Biochemist: What is the target, and where does the binder sit?

Structural biologist: It is a DUF5655 domain-containing protein from Desulfurococcus, possibly just one domain. A 71-residue helical minibinder lies across its strands and neighbouring loops.

Biochemist: The target sequence is: MVASEVEEAIKSVLAENKYKVIVKDIWEKSLTSGTMGFRLIYGIKEDSVVIARLGMNSIRLTIILRNSLSSEKASRLEEDGWKIDVRDEETVLSLRINNVQTEARYIWELLVKSLG

The starting binder is: EDLFAALFNGDDLGDDFDALLAFVAREADAGTSEEEIYRRLRRRARRLPRFGPDMVEFFWSLLRRNILRPR

The predicted pose of the binder on its target:
């Protein structure tokens, strides 16, 4: 289970960056995999949406941007581990962390850097 | 087989899920009706070959229950 400190760090960074923050729990039963789901934290701004899916064993972070990225910003994001997928009307940045012991400070610092 | 697990574990499918989630979240925040959000979602999902009709209906059911209908 992802630590509550990680959830608080994500909400804090989103709020500091002026996102409207929404938290939902999404759970579904599967006949083959048992109960599966995630806590969803997302932030909405005019130009972007940030999504954090906090699962049992991993964290998935996604940033959806309506504006283009400079090549310099894109390079820095890739160096930090983000996958960049440029689509017709948006750019999708995604990053998965498969370590449930990941510290809240790391997540906080990553998001501060990425959203800045 | 298990659509929920596929959404969580798949890289490209997960990106599609999150892009559509962001779209639905923006529409809901803007006050767009549930019925209109569904129509726009279906139109937008047509651009996503990994997001076939079964996945669209699963996704809509999930979002309507968990995100559009509140607290």

How firm is the evidence?

Structural biologist: All structures and outcomes here are predicted, not measured, and real binding may differ. Each design is compared with the incumbent, the best so far.

Biochemist: What do the binder swaps F4→M, A19→G and R44→Q do?

Structural biologist: They underperform in silico. In helix 1, F4 spreads across target I26, E28, M36, G37 and F38, whereas methionine keeps only E28. Position 19 stays marginal, and Q44 loses the salt bridge to target E90. Their shares of the cost are unclear.

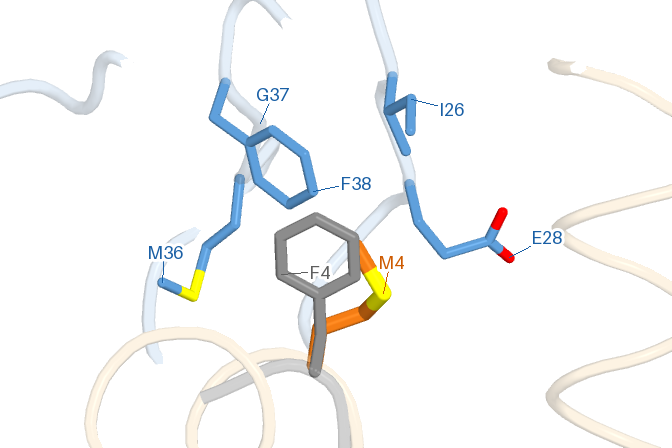
F4→M, with the old side chain gray, the new one orange, and target I26, E28, M36, G37 and F38 blue. Only one of the repeated predictions is pictured each time, with dashes for its possible hydrogen bonds; the description keeps to bonds found in a majority of the models.

Biochemist: And A5→E with R44→E?

Structural biologist: Little change is expected, so the start remains the incumbent. E5 stays against target M36 and adds a hydrogen bond to S33, while E44 gives up the bridge to target E90. That bridge may be dispensable, or the effects may cancel.

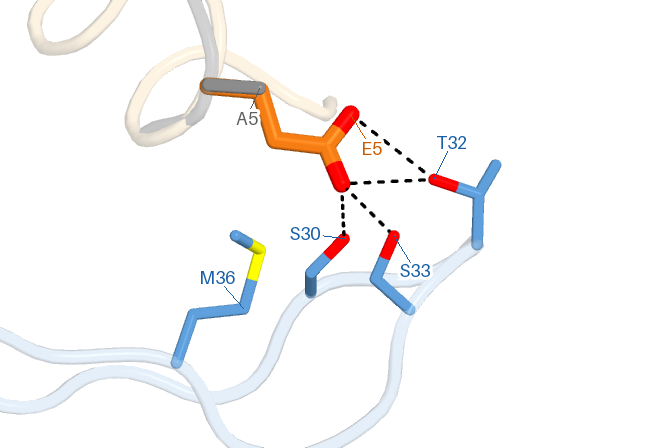
A5→E with target S30, T32, S33 and M36.

Biochemist: How about L7→F and D29→E?

Structural biologist: An in silico tie, so neither is kept. Position 7 trades a backbone hydrogen bond to target R53 for contact with F38. E29, like the shorter aspartate, pairs with target K20 and touches I44.

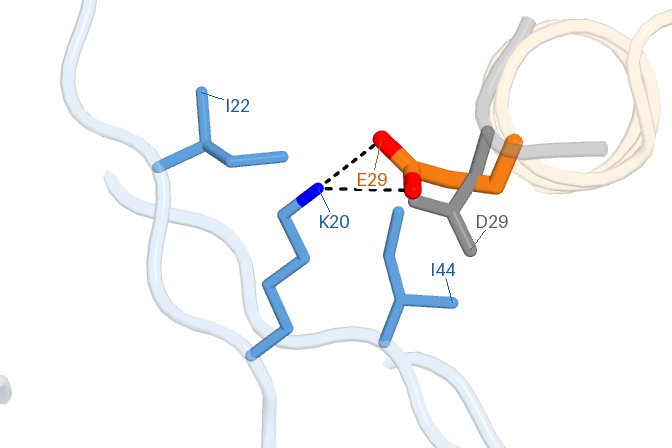
D29→E with target K20, I22 and I44.

Biochemist: F4→I with F8→Y?

Structural biologist: The pair is expected to hurt. Isoleucine loses target I26, G37 and F38, perhaps because a branched chain covers less than a flat ring. Y8 keeps target G55 but exchanges F38 for M36.

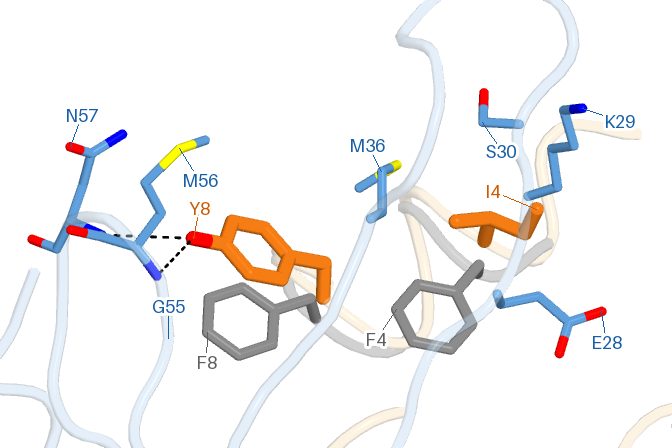
F4→I and F8→Y with target E28, M36 and G55.

Biochemist: A25→L and N66→H?

Structural biologist: This design outperforms the start in silico and becomes the incumbent. In helix 2, L25 offers target Y42 more hydrophobic surface than alanine does. In helix 4, H66 retains asparagine's contact with target I26 and adds hydrogen bonds to E28 and the D25 backbone. Either swap could be responsible.

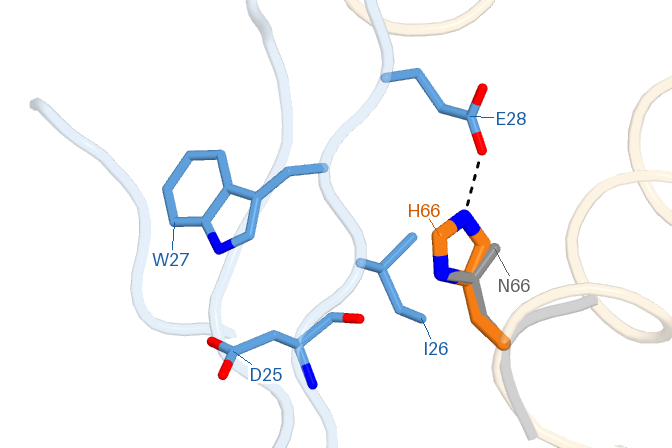
N66→H with target D25, I26, W27 and E28.

Biochemist: What about A19→T, L25→R and I67→F?

Structural biologist: They are expected to hurt badly, and the binder cannot be placed reliably. In the incumbent, L25 meets target Y42 and I67 meets target K24 and I26. Added charge or bulk might disrupt that fit, but there are no dependable new contacts to check.

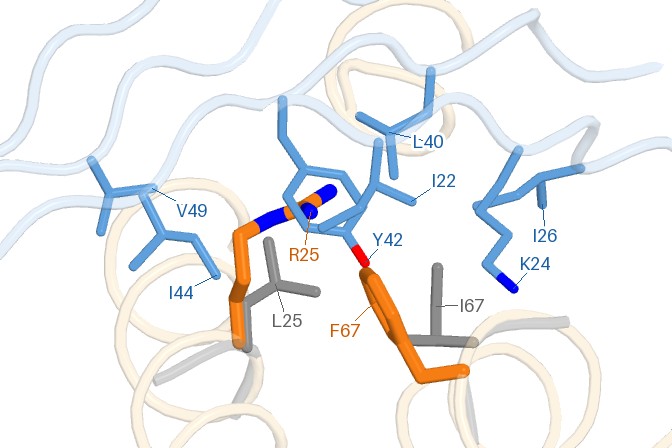
L25→R and I67→F, overlaid on the earlier pose, with target K24, I26 and Y42.

Biochemist: A5→V, D29→W and H66→I?

Structural biologist: Together they underperform in silico. Position 5 still only grazes target M36. W29 touches target K20 but cannot form aspartate's salt bridge, and I66 keeps target I26 without histidine's hydrogen bonds. Those polar losses plausibly contribute.

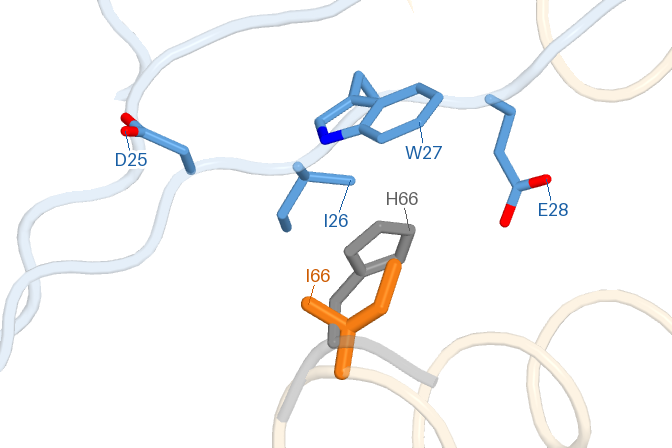
H66→I with target D25, I26, W27 and E28.

Biochemist: L3→F, F8→E and H66→Y?

Structural biologist: These are expected to help, and all carry forward into a new incumbent. Position 3 makes no lasting contact either way. F8 rests against target F38, R53 and G55; glutamate instead engages the G55–S58 loop, hydrogen-bonding to S58 and the backbone of N57 and S58. A carboxylate suits such exposed donors. Y66 lies against target I26 and E28, bonding to E28 and the W27 backbone. No swap earns the credit alone.

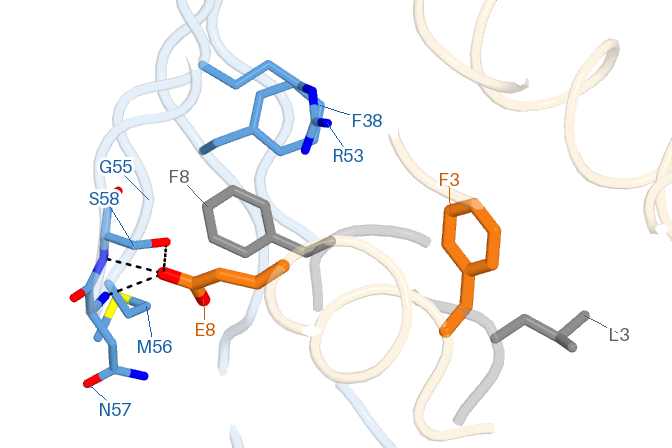
L3→F and F8→E with target F38, R53, G55, N57 and S58.

Biochemist: D11→K with L25→Y?

Structural biologist: That design underperforms severely in silico, with no trustworthy placement. D11 bridges target R60 and R96, which would probably repel lysine. Tyrosine may also crowd target Y42 where leucine fits.

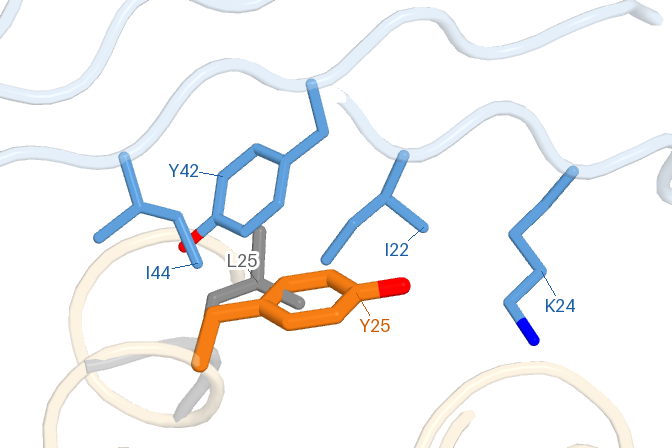
L25→Y with target I22, K24, Y42 and I44.

Biochemist: D2→P and Y66→H?

Structural biologist: They come out about level in silico, so the incumbent stays. Position 2 has no stable target contact before or after. H66 loses tyrosine's hydrogen bond to target E28 but bonds to the backbone of D25 and W27, suggesting that either polar ring can serve.

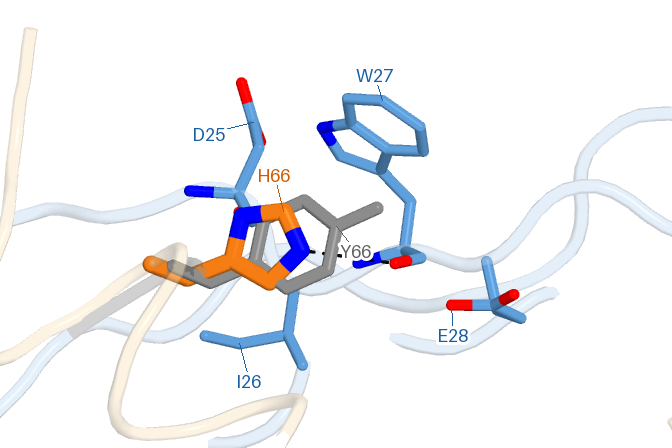
Y66→H with target D25, I26, W27 and E28.

Biochemist: G14→S and A19→R?

Structural biologist: They are expected to hurt. Both original residues only brush the target. S14 gains a hydrogen bond to target R53, while R19 reaches target V92 but brings positive charge near R87. Binder L7 and D15 lose contacts, so the larger side chains may disturb the seating.

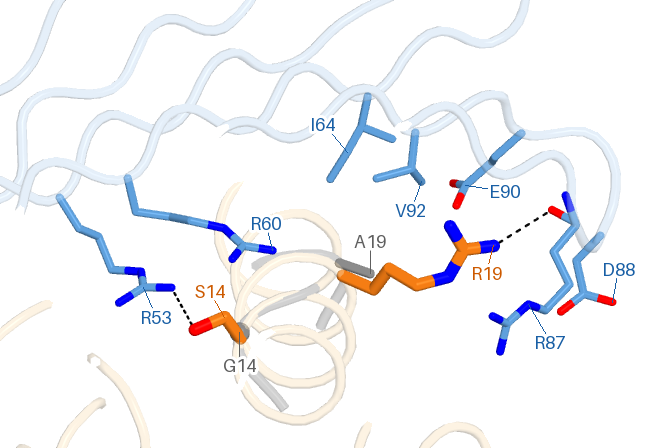
G14→S and A19→R with target R53, R60, R87 and V92.

Biochemist: D16→S, F17→L and R65→F?

Structural biologist: In silico, this underperforms by a wide margin. S16 reduces a salt bridge with target R87 to a hydrogen bond. L17 loses the ring's contacts with target F38 and R53, and F65 forfeits the bridge to target E28. Any of these losses could matter.

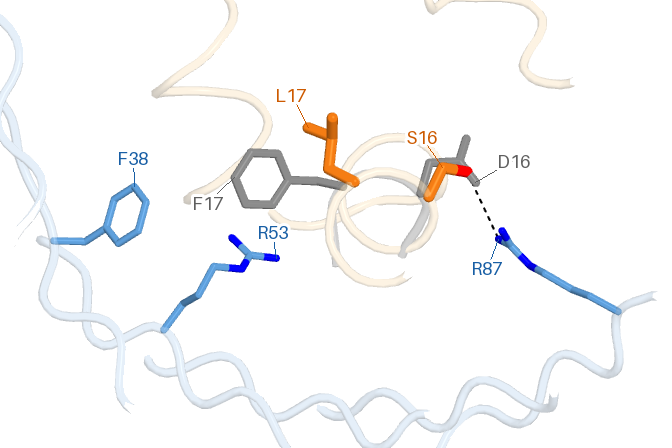
D16→S and F17→L with target F38, R53 and R87.

Biochemist: F4→L with A19→R?

Structural biologist: The combination is expected to hurt. Leucine misses target I26 and F38, which phenylalanine reaches. Unlike alanine, R19 bridges target D85 and E90, though it still sits near R87. Those bridges apparently do not make up the cost.

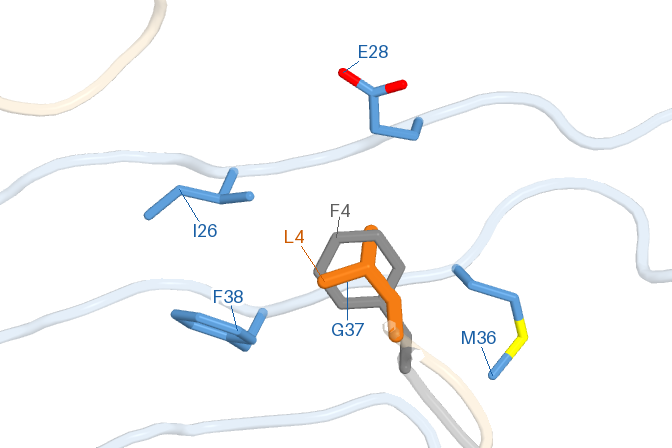
F4→L with target I26, E28, M36, G37 and F38.

Biochemist: F4→L, G14→S and Y66→H?

Structural biologist: The design underperforms the incumbent in silico. L4 retains only target E28 and M36, S14 again bonds to target R53, and H66 bonds to the target's D25 backbone instead of W27's. The earlier tie with histidine points toward position 4 or 14.

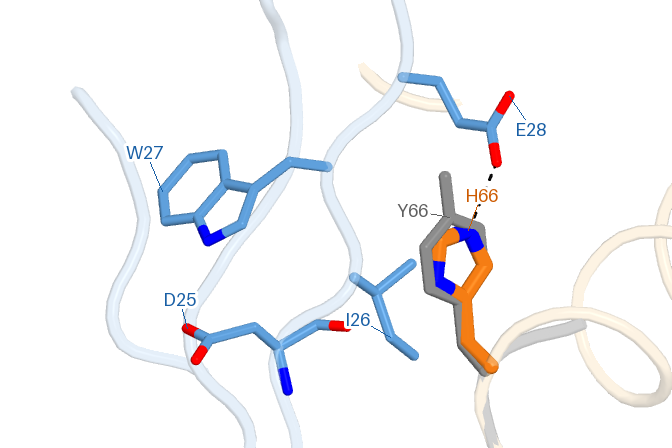
Y66→H with target D25, I26, W27 and E28.

Biochemist: N9→Q and A22→L?

Structural biologist: They are expected to hurt greatly. Q9 keeps the backbone hydrogen bond to target R96, and L22 meets target V49 and I64 as alanine does. Binder D12 loses its bridge to target K83. Leucine might be too bulky, but the contacts do not explain so large a drop.

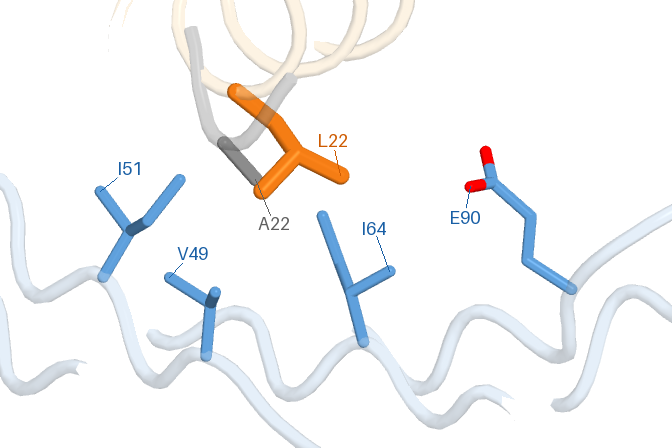
A22→L with target V49, I51, I64 and E90.

Biochemist: L7→D and D18→R?

Structural biologist: These underperform drastically in silico, leaving the binder's position uncertain. L7 normally leans against target F38 and R53, while D18 bridges target R53 and hydrogen-bonds to T62. Putting charge beside F38 and arginine beside R53 could both be costly.

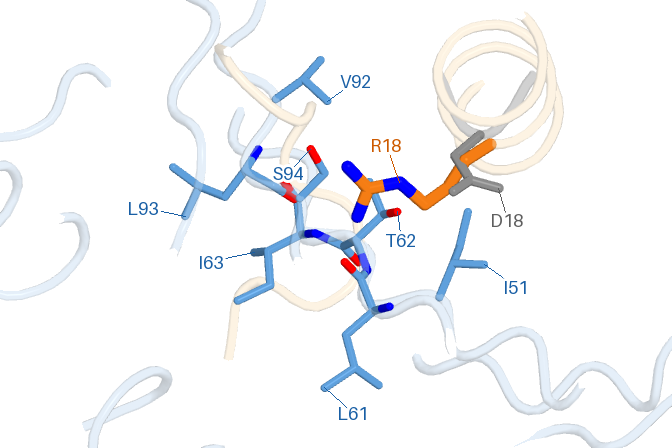
D18→R, overlaid on the earlier pose, with target I51, T62 and S94.

Biochemist: E8→K, D18→E and L25→G?

Structural biologist: They are expected to hurt heavily, and no credible complex emerges. Lysine cannot accept E8's hydrogen bonds from the target loop, glutamate may be too long for D18's place by target T62, and glycine removes the side chain facing target Y42. These remain inferences.

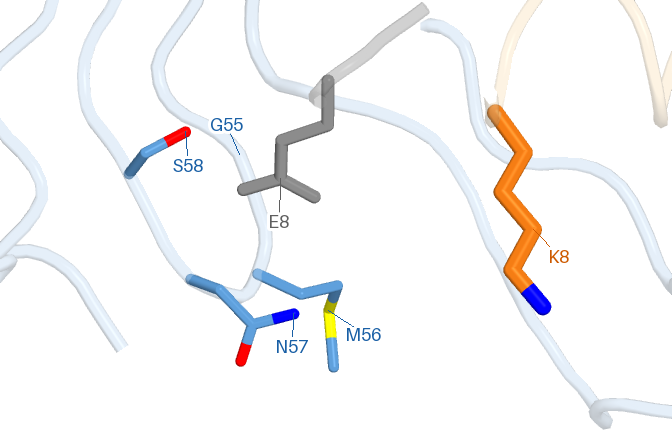
E8→K, overlaid on the earlier pose, with target G55, M56, N57 and S58.

Biochemist: Which design is best overall?

Structural biologist: The incumbent carrying L3→F, F8→E, A25→L and N66→Y. It outperforms the start in silico, with a confidently predicted interface.

Its sequence is: EDFFAALENGDDLGDDFDALLAFVLREADAGTSEEEIYRRLRRRARRLPRFGPDMVEFFWSLLRRYILRPR

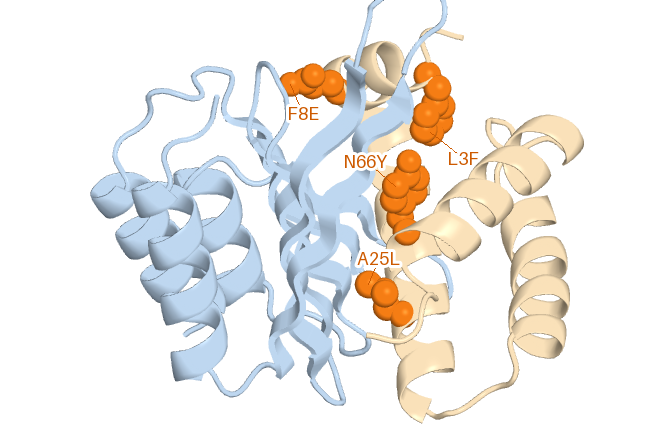
The final complex, with the target pale blue, the binder pale orange and side chains differing from the start as orange spheres.

Biochemist: So what does this target want from a binder?

Structural biologist: The predictions favor hydrophobic cover on its strands: binder F4 over target I26, M36 and F38, F17 against target F38 and R53, and L21 and L25 by target L40, I51 and Y42. They also favor acids at binder 11, 12, 15, 16 and 18, facing target R53, R60, K83, R87 and R96. Glutamate at binder 8 suits the target's G55–S58 loop, and tyrosine or histidine at binder 66 suits its D25–E28 stretch.

The predictions argue against replacing F4 with an aliphatic residue, enlarging binder G14, A19 or A22, and putting positive charge at binder 8, 11 or 18. Since every design combines swaps, each preference for a single position is an inference.